Designing an antibody against NirD

The target is NirD, the small subunit of nitrite reductase from Alteromonadales. Its site is mostly loop and mixes greasy side chains with polar and positively charged groups, so an antibody must cover the former without leaving the latter buried and unpaired. All structures and binding outcomes here are computed, and none has been measured experimentally.

Target: MNQQWNKICSTDDLVSNSGVCALIEGRQVAIFQLDQIDNNKIVATSNWDPIGQANVMYRGLLGSTKGTDYIASPLYKQRYNLDNGACIDDPLQSLKIHQVKVEQHEVFVKLAR

Starting antibody Fv: VH: EVQLVESGGGLVQPGGSLRLSCAASGFSLDDVVTSWVRQAPGKGLEWVATIMFDPNEKYYLDSVKGRFTISRDSSKNTLYLQMNSLRAEDTAVYYCAPLPSADGDYWGQGTLVTVSS VL: DIQMTQSPSSLSASVGDRVTITCKASQNINKLLAWYQQKPGKAPKTLIYLASKLQTGVPSRFSGSGSGTDFTLTISSLQPEDFATYFCLQDYKFPWTFGQGTKVEIK

The predicted pose of the binder on its target:
């Protein structure tokens, strides 16, 4: 299968330190804009919480523990490392992280396999 | 202070309707998945309905599907259960609670619904 | 639907006893199981979520274990305030289902 960049939205459609959900190639993707001090970092994850068994990650709580940005599940509060998806609180579980780029205020997502 | 308070229970004839309310304070219902659970007198707990973060994503016990409607009013921070075509077997104390359960969650005190002719 | 079977349905125990309650799911639910305590006339109180995580404020004498289909709630040294009915809930797959309950009574 080809991996392609999907044009999703304008950066103006994002909410600071919160998530929006997009449907990309049939998969639910949660897209977050971190606060301004991290260069308006934008991350994309699966919306499916593999521990909680529900499409809820767009409602997760963003946070940081020294050196690591994470998203906490809104259901059970387990934290997923936003760089690699690994669950800090249960290392055998992981959240799928997708690639993101921004060009001319447009957000593009490339789905992970 | 975190609190859930149910209201709207009462005595109703079979085929009647009631609307239950669950008022939340100390937190936003938009940030918590919330459910209705019922308990018939002297019986165990039974899950009834859940509304997800997307207010259009709702799940129901089969025996209430088509008769009950769960909803959330964000401006009033209140969860509702509209119960139509009530039957004797719907007689129970109805609780609202954050389900799935996680740390810090609290149940309401319950409101009694009695369906009797 | 996933059926949750609790064992025993009731038990009698003395203060200080170790009490074990089991909950068996009819199919794999990973660790998506919660335990609740209910006293007569009161709302349920969450004890444990995700099979083994203790709710803040719940005494450390309560513990949960298990994954898949077999789950256990243990009270290491029963106290007078622990005489109640205990329920498990699977929240893995809708419809979410409770066990039938286990009543813990004074011997």
């Amino acid at each position: 299968m080809n991996q392609q960049w999907n044009k999703i939205c304008s950066t103006d459609d994002l909410v600071s330190n919160s998530g929006v959900c997009a449907l990309i190639e049939g998969r639910q993707v949660a897209i977050f804009q971190l606060d301004q001090i991290d260069n308006n970092k934008i991350v994309a994850t699966s919306n499916w919480d593999p521990i909680g068994q529900a499409n809820v990650m767009y409602r997760g709580l963003l946070g940081s523990t020294k050196g690591t940005d994470y998203i906490a599940s809104p259901l059970y509060k387990q934290r997923y490392n936003l760089d690699n998806g690994a669950c800090i609180d249960d290392p055998l579980q992981s959240l799928k992280i997708h690639q993101v780029k921004v060009e001319q205020h447009e957000v593009f997502v490339k789905l992970a396999r | 202070e975190v609190q859930l308070v149910e209201s709207g229970g009462g005595l109703v004839q079979p085929g009647g309707s009631l609307r239950l309310s669950c008022a939340a304070s100390g937190f936003s219902l938009d940030d918590v998945v919330t459910s209705w659970v019922r308990q018939a007198p002297g019986k165990g707990l039974e899950w009834v309905a859940t509304i997800m973060f997307d207010p259009n994503e709702k799940y129901y016990l089969d025996s209430v599907k088509g008769r009950f409607t769960i909803s959330r009013d964000s401006s009033k921070n209140t969860l509702y259960l509209q119960m139509n075509s009530l039957r004797a077997e719907d007689t129970a104390v109805y609780y609202c609670a954050p389900l799935p359960s996680a740390d810090g969650d609290y149940w309401g005190q319950g409101t009694l619904v009695t369906v009797s002719s | 639907d996933i059926q949750m079977t609790q064992s025993p349905s009731s038990l009698s125990a003395s203060v200080g006893d170790r009490v074990t309650i089991t909950c068996k799911a009819s199919q794999n639910i990973n660790k998506l199981l919660a335990w609740y305590q209910q006293k007569p006339g009161k709302a349920p109180k969450t004890l444990i979520y995700l099979a083994s995580k203790l709710q803040t404020g719940v005494p450390s004498r309560f513990s949960g274990s298990g994954s898949g289909t077999d789950f256990t709630l243990t009270i290491s040294s029963l106290q007078p305030e622990d005489f109640a009915t205990y329920f498990c809930l699977q929240d893995y797959k809708f419809p979410w289902t409770f066990g039938q309950g286990t009543k813990v009574e004074i011997k």

Numbering runs sequentially along each chain. Residues labelled heavy-chain or light-chain are the antibody's, and the residues they contact are the target's. Each step is compared with the working design, the best so far.

1. Light-chain Leu50, in CDR-L2, packs against target Ile51 and Tyr76. Is the Leu50 to Trp variant predicted to bind more tightly than the working design? Result: No; predicted binding is weaker, and Leu stays. The variant cannot be placed reliably on the target, but the bulky indole may fit poorly where leucine sits.

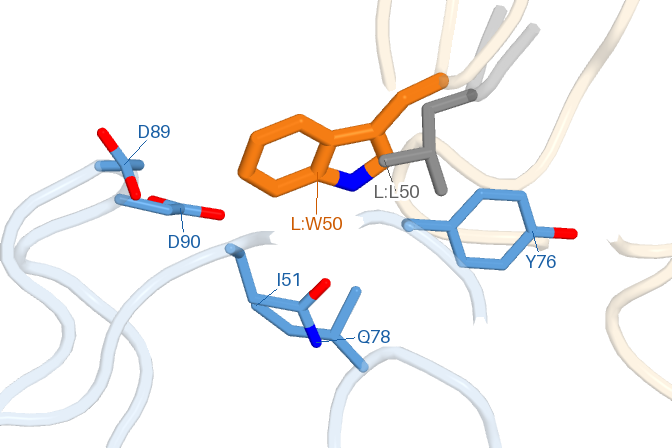
Light-chain Leu50 (gray) to Trp (orange), with target residues including Ile51 and Tyr76 in blue. The close-ups each come from a single predicted structure, whose polar contacts are dashed; some don't hold up in repeat predictions, and the text doesn't count them.

2. At the same contact with target Ile51 and Tyr76, can light-chain Leu50 to Arg out-bind the working design? Result: No, it falls far short in the prediction and is dropped. Its position on the target is uncertain. A charged group is probably a poor partner for this largely nonpolar patch.

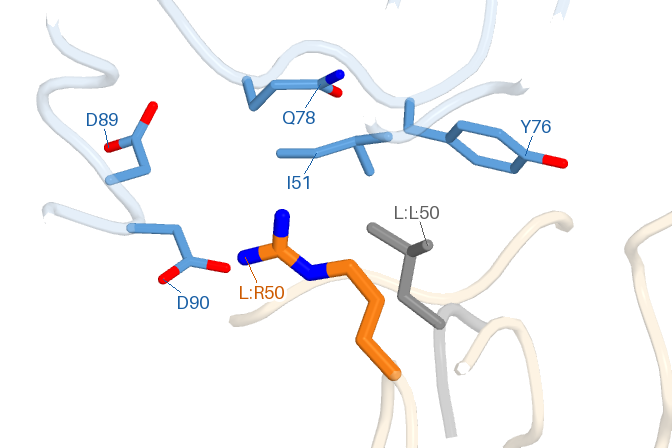
Light-chain Leu50 to Arg, with target Ile51 and Tyr76.

3. Heavy-chain Asp30 hydrogen-bonds through its backbone to target Arg59, Asp54 grazes Tyr58, Pro100 packs against Leu75 and Tyr76, and Ser101 grazes Tyr76. Should heavy-chain Asp30 to Ser, Asp54 to Leu, Pro100 to Thr and Ser101 to Gly go forward? Result: Yes; they seem to boost predicted binding, and all enter the working design. Heavy-chain Ser30 keeps the backbone bond, Leu54 packs against Tyr58, and Thr100 makes only faint contact. In CDR-H3, heavy-chain Gly101 and Ala102 form backbone hydrogen bonds to Tyr76 and Leu75 respectively, while Asp103 gains a salt bridge to Lys77. A more pliable loop may settle closer, though no single replacement can be credited.

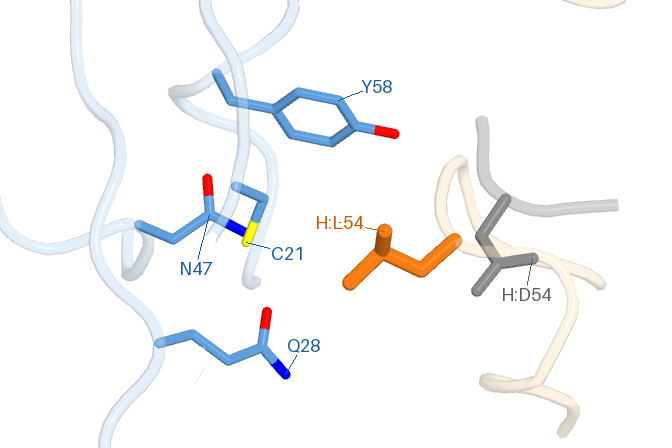
Heavy-chain Asp54 to Leu, with target Cys21 and Tyr58.

4. Heavy-chain Ser30 bonds to target Arg59, light-chain Tyr49 (framework) and Leu50 lie against Tyr76, and light-chain Tyr92 against Gln53. What is the outcome of heavy-chain Ser30 to Gln with light-chain Tyr49 to Asp, Leu50 to Asn and Tyr92 to Lys? Result: Greatly impaired predicted binding, so the set is discarded. No dependable bound structure emerges. Polar groups may be poor substitutes for the nonpolar cover around Tyr76.

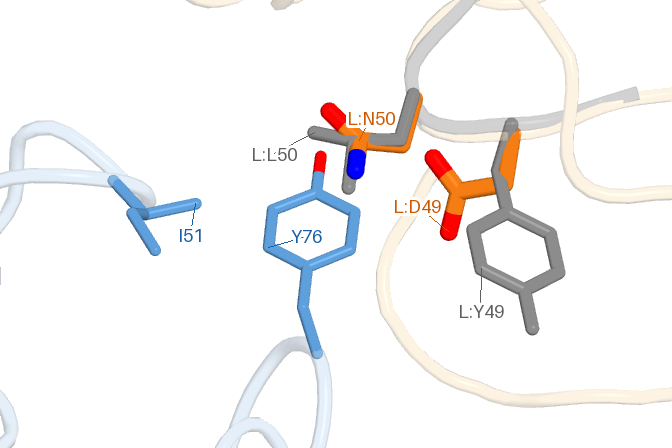
Light-chain Leu50 to Asn and Tyr49 to Asp, overlaid on the earlier pose, with target Ile51 and Tyr76.

5. Heavy-chain Met52 brushes target Ala54 and Val56, and heavy-chain Gly101 bonds to Tyr76. Light-chain Leu32 covers Ile51, Gly52, Gln53 and Tyr76, and light-chain Tyr92 meets Gln53. Is there any benefit from heavy-chain Met52 to Ser and Gly101 to Met with light-chain Leu32 to Tyr and Tyr92 to Thr? Result: None; the set is a large predicted liability and is rejected. The binding arrangement is unresolved, though larger side chains at heavy-chain 101 and light-chain 32 could crowd Tyr76.

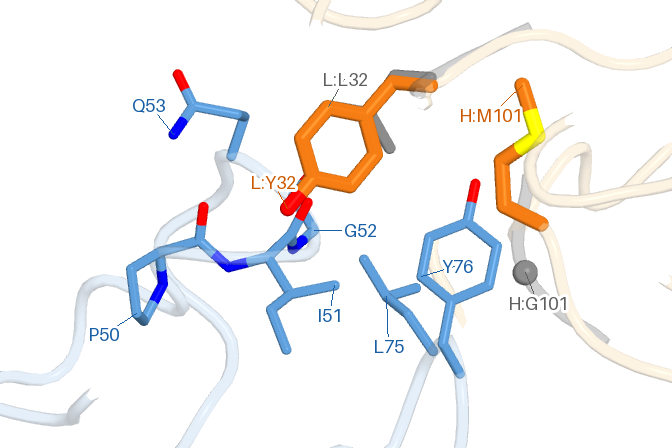
Light-chain Leu32 to Tyr and heavy-chain Gly101 to Met, overlaid on the earlier pose, with target Gln53 and Tyr76.

6. Heavy-chain Thr100 only skims target Leu75 and Tyr76. Is the Thr100 to Lys variant expected to bind more tightly? Result: Yes, much more tightly in the prediction, and it becomes the working design. The lysine packs against Ala54 and Leu75 and hydrogen-bonds to the backbone of Gly52. Heavy-chain Glu57 gains a hydrogen bond to Asn55, while heavy-chain Val33 loses its packing on Leu75. Lysine probably suits this spot because its hydrocarbon stem covers nonpolar surface while its amine reaches a carbonyl.

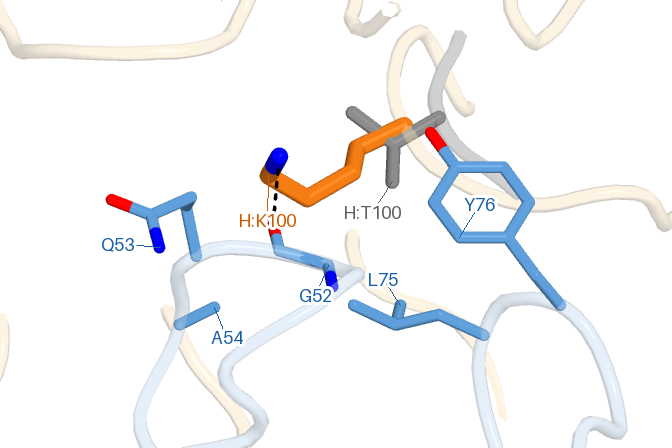
Heavy-chain Thr100 to Lys, with target Gly52, Ala54 and Leu75.

7. Heavy-chain Lys100 now engages target Gly52, Ala54 and Leu75. Can Lys100 to Phe out-bind the working design? Result: No, its predicted binding falls far short, and Lys stays. There is no trustworthy complex to inspect, but a rigid ring with no hydrogen-bond donor presumably cannot do lysine's two jobs.

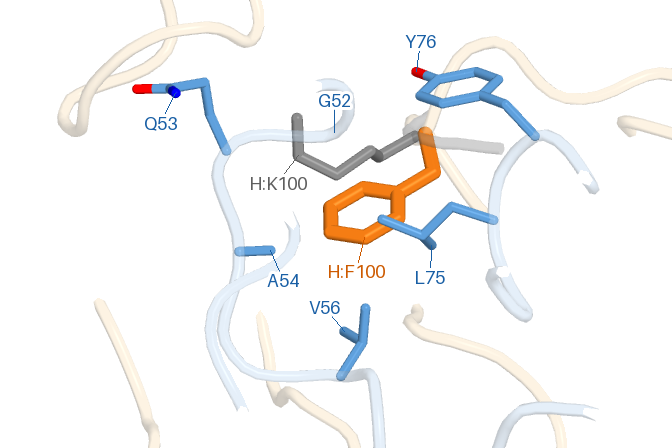
Heavy-chain Lys100 to Phe, overlaid on the earlier pose, with target Gly52, Ala54 and Leu75.

8. Heavy-chain Ser30 and Ala102 make backbone bonds to target Arg59 and Leu75, while light-chain Tyr49 packs against Tyr76 and light-chain Asp91 hydrogen-bonds to it. Should heavy-chain Ser30 to Leu and Ala102 to Leu advance with light-chain Tyr49 to Lys and Asp91 to Glu? Result: No; they seem to undermine predicted binding severely. Heavy-chain Leu30 keeps its bond, but heavy-chain Leu102 and light-chain Lys49 make no consistent contact, and light-chain Glu91 only grazes Tyr76. Heavy-chain Lys100 also leaves Ala54. The grip around Leu75 and Tyr76 appears to loosen.

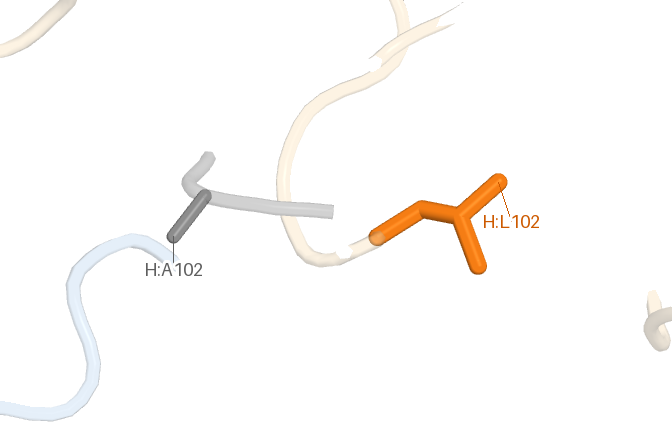
Heavy-chain Ala102 to Leu, with the old antibody laid onto the new pose and no target residue near enough to draw.

9. In CDR-H2, heavy-chain Phe53 packs against target Val56, Tyr58, Arg59 and Pro74, and heavy-chain Leu54 against Cys21 and Tyr58. Heavy-chain Asp103 pairs with Lys77, and light-chain Leu50 meets Tyr76. What follows from heavy-chain Phe53 to Ser, Leu54 to Asn and Asp103 to Glu with light-chain Leu50 to Met? Result: Impaired predicted binding; none is kept. Heavy-chain Glu103 and light-chain Met50 preserve the old contacts, but heavy-chain Ser53 and Asn54 hardly reach the target. Lost nonpolar packing probably outweighs new contacts from heavy-chain Met52 to Ala54 and heavy-chain Glu57 to Gln28.

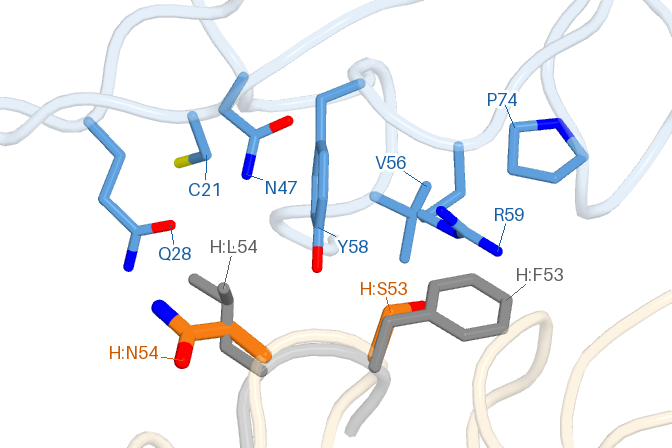
Heavy-chain Phe53 to Ser and Leu54 to Asn, with target Val56, Tyr58 and Pro74.

10. Heavy-chain Phe53 rests on target Val56, Tyr58, Arg59 and Pro74. Does Phe53 to Tyr bring any benefit? Result: No predicted benefit and no harm, so Phe stays. Tyrosine packs against the same residues, although heavy-chain Glu57 loses its bond to Asn55. The ring seems to do the work, with the hydroxyl adding little.

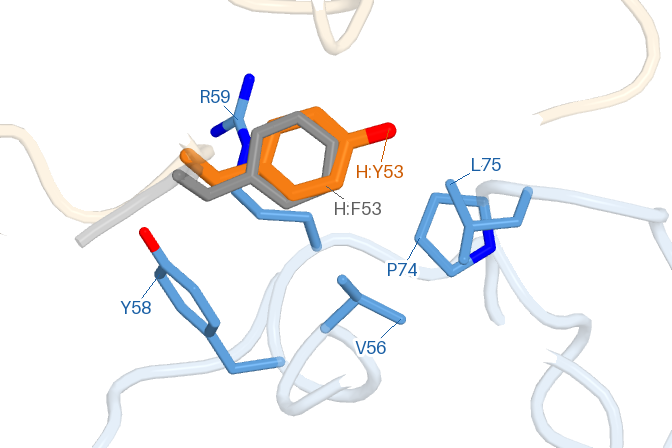
Heavy-chain Phe53 to Tyr, with target Val56, Tyr58, Arg59 and Pro74.

11. Heavy-chain Ala102 bonds backbone to backbone with target Leu75. Is the Ala102 to Val variant predicted to bind more tightly? Result: No, predicted binding is essentially unchanged, and Ala stays. Valine keeps the bond and adds packing against Tyr76 and Lys77, and heavy-chain Glu57 bonds to Gln28. Light-chain Leu32 loses its packing on Tyr76, however, so gains and losses may cancel.

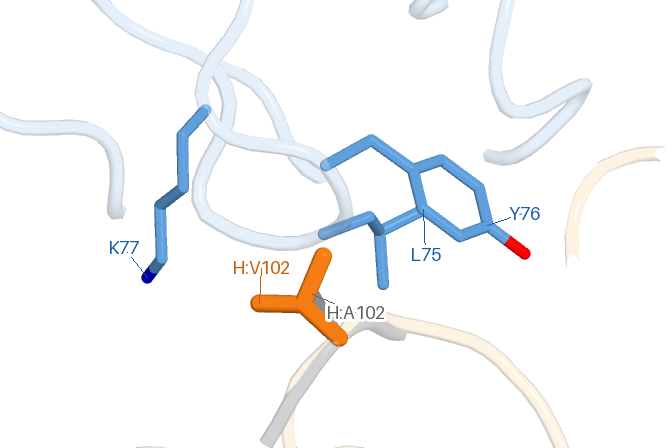
Heavy-chain Ala102 to Val, with target Leu75, Tyr76 and Lys77.

12. Heavy-chain Phe53 covers the target's Val56 patch, heavy-chain Asp103 pairs with Lys77, and light-chain Tyr49 and Leu50 flank Tyr76. Can heavy-chain Phe53 to Ile and Asp103 to Thr with light-chain Tyr49 to Trp and Leu50 to Gln out-bind the working design? Result: No, the variant is predicted to fall far short and is dropped. It finds no convincing placement. Giving up both a ring and a salt bridge may contribute.

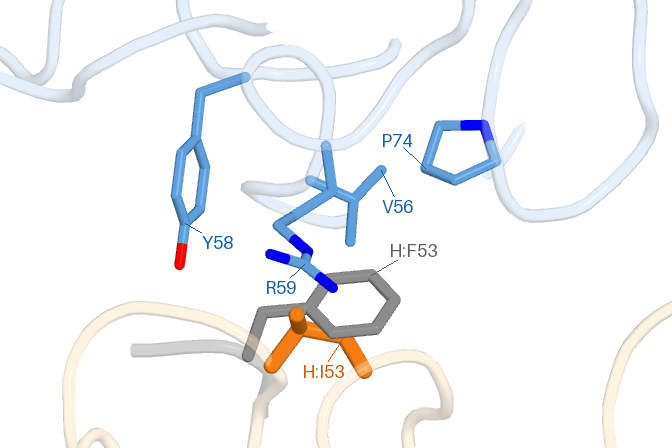
Heavy-chain Phe53 to Ile, overlaid on the earlier pose, with target Val56, Tyr58 and Pro74.

13. Heavy-chain Phe53 lies on the target's Val56 patch, heavy-chain Gly101 and light-chain Asp91 bond to Tyr76, and light-chain Asn30 brushes Gln53. Should heavy-chain Phe53 to Asp and Gly101 to Ser advance with light-chain Asn30 to Gly and Asp91 to Tyr? Result: No; predicted binding suffers heavily. Without a reliable structure the cause is unclear, though both the ring's packing and the bonds to Tyr76 are at risk.

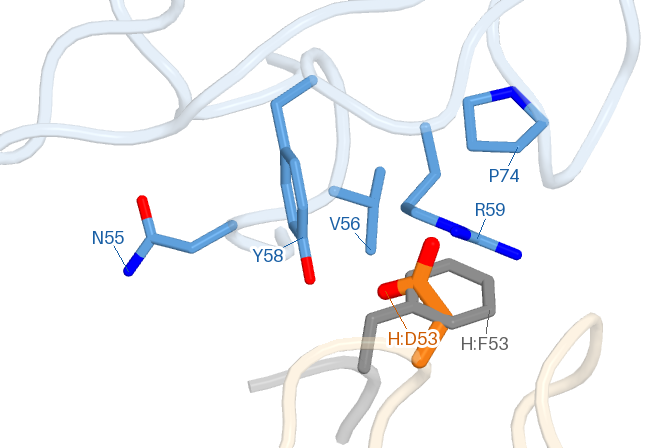
Heavy-chain Phe53 to Asp, overlaid on the earlier pose, with target Val56, Tyr58 and Arg59.

14. Heavy-chain Glu57, Lys100 and Gly101 bond to target Asn55, Gly52 and Tyr76 respectively, and light-chain Leu32 covers Gly52, Gln53 and Tyr76. What is the outcome of heavy-chain Glu57 to Asn, Lys100 to Arg and Gly101 to Leu with light-chain Leu32 to Gln? Result: Severely impaired predicted binding; the working design stands. The contacts cannot be established. Added bulk in CDR-H3 may interfere, but arginine is not tested alone.

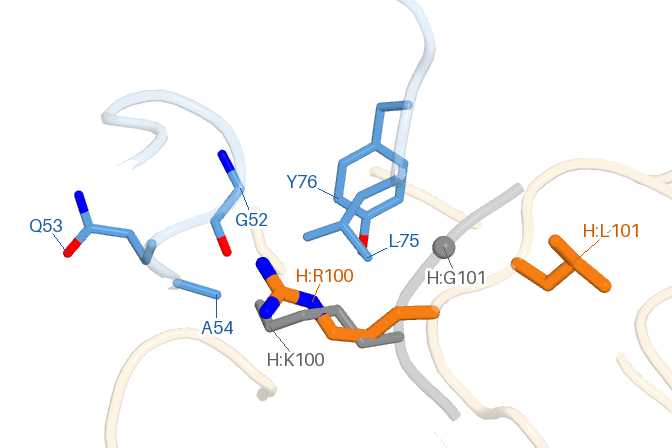
Heavy-chain Lys100 to Arg and Gly101 to Leu, overlaid on the earlier pose, with target Gly52, Leu75 and Tyr76.

15. Heavy-chain Asp103 pairs with target Lys77, while light-chain Leu32, Leu50 and Asp91 surround Tyr76. Is anything gained from heavy-chain Asp103 to Trp with light-chain Leu32 to Ala, Leu50 to Asn and Asp91 to Asn? Result: Nothing; the set is a major predicted liability and is left behind. How it would bind is uncertain. Removing two acids and two leucines plausibly costs both charge pairing and nonpolar cover.

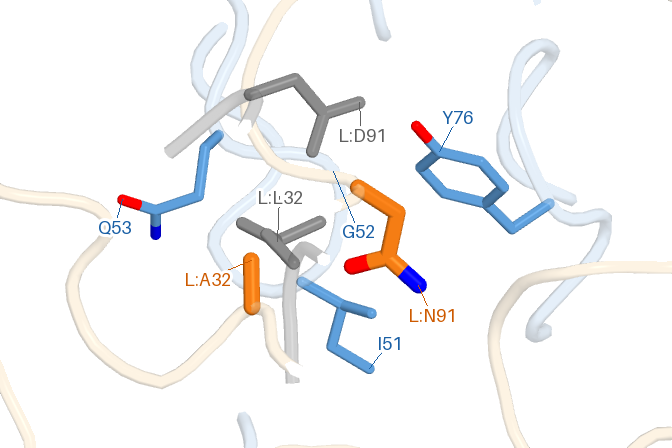
Light-chain Leu32 to Ala and Asp91 to Asn, with target Gln53 and Tyr76.

16. Heavy-chain Phe53 touches target Arg59 as well as Val56, Tyr58 and Pro74. Is the Phe53 to Glu variant expected to bind more tightly? Result: No; predicted binding is weaker, and Phe stays. Glutamate packs against Tyr58 and Arg59 and forms a salt bridge with the latter, but no longer covers Val56 or Pro74. Heavy-chain Asp31 trades its own salt bridge to Arg59 for a backbone bond. The new charge pair thus seems merely to displace an old one, at the cost of packing.

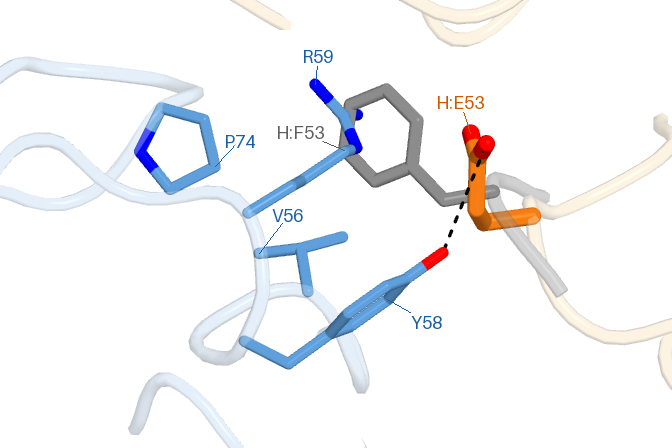
Heavy-chain Phe53 to Glu, with target Val56, Arg59 and Pro74.

17. Heavy-chain Ser30 and Asp31 hold target Arg59, heavy-chain Asp103 pairs with Lys77, and light-chain Tyr92 packs against Gln53. Can heavy-chain Ser30 to Lys, Asp31 to Ser and Asp103 to Gly with light-chain Tyr92 to His out-bind the working design? Result: No, it falls far short in the prediction and is rejected. All three new heavy-chain residues lack lasting contact, and light-chain His92 only skims Gln53. Heavy-chain Phe53 exchanges Tyr58 for Leu75, while heavy-chain Leu54 and Lys100 lose Cys21 and Ala54 respectively. Removing both salt bridges probably unsettles the wider interface.

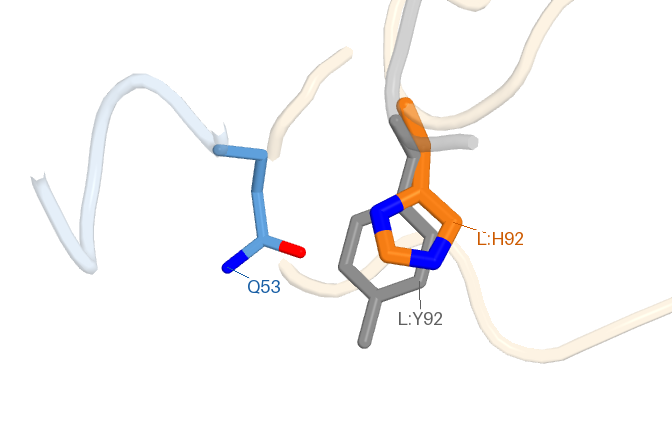
Light-chain Tyr92 to His, with target Gln53.

18. Heavy-chain Phe53 covers the target's Val56 patch, light-chain Leu32 and Tyr92 meet Gln53, and light-chain Leu32 and Tyr49 meet Tyr76. Should heavy-chain Phe53 to Val advance with light-chain Leu32 to Tyr, Tyr49 to Trp and Tyr92 to Pro? Result: No; they seem to undermine predicted binding badly. No credible complex is obtained. Losing two rings while adding bulk beside Tyr76 may spoil the fit.

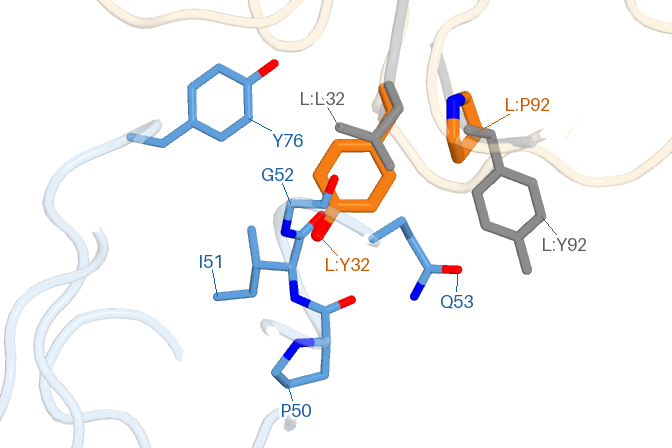
Light-chain Leu32 to Tyr and Tyr92 to Pro, overlaid on the earlier pose, with target Gln53 and Tyr76.

The best design overall comes from step 6 and carries heavy-chain Asp30 to Ser, Asp54 to Leu, Pro100 to Lys and Ser101 to Gly. It is predicted to bind far better than the start, with moderate confidence in the modelled interface.

Final design: VH: EVQLVESGGGLVQPGGSLRLSCAASGFSLSDVVTSWVRQAPGKGLEWVATIMFLPNEKYYLDSVKGRFTISRDSSKNTLYLQMNSLRAEDTAVYYCAPLKGADGDYWGQGTLVTVSS VL: DIQMTQSPSSLSASVGDRVTITCKASQNINKLLAWYQQKPGKAPKTLIYLASKLQTGVPSRFSGSGSGTDFTLTISSLQPEDFATYFCLQDYKFPWTFGQGTKVEIK

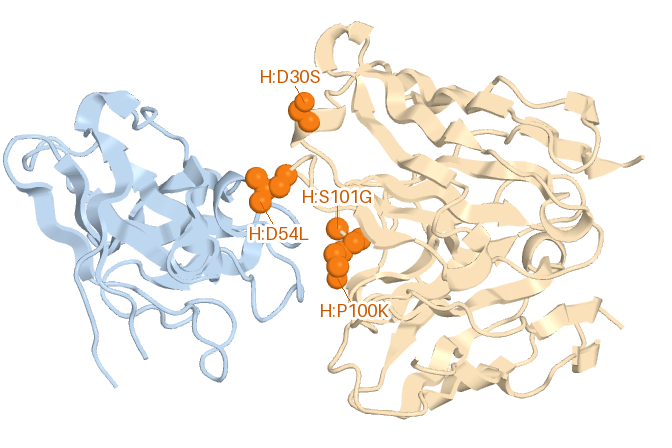
The final complex, with the target in pale blue, the antibody in pale orange and the changed side chains as orange spheres.

The predictions favor lysine at heavy-chain 100, bonding to target Gly52 while packing against Ala54 and Leu75. They favor an aromatic ring, Phe or Tyr, at heavy-chain 53 over Val56, Tyr58, Arg59 and Pro74, and compact, nonpolar leucine at light-chain 50 beside Tyr76. Single replacements support these preferences, and Ala and Val serve about equally at heavy-chain 102, whose backbone meets Leu75.

With evidence only from combined replacements, they also favor heavy-chain Leu54 against Tyr58, heavy-chain Gly101 bonding to Tyr76, and acids at heavy-chain 31 and 103 for Arg59 and Lys77. Light-chain Leu32, Tyr49 and Asp91 appear worth keeping around Tyr76, as does light-chain Tyr92 against Gln53. The predictions argue against Trp or Arg at light-chain 50, Phe at heavy-chain 100, trading the ring at heavy-chain 53 for a charge, and rewriting several established contacts at once.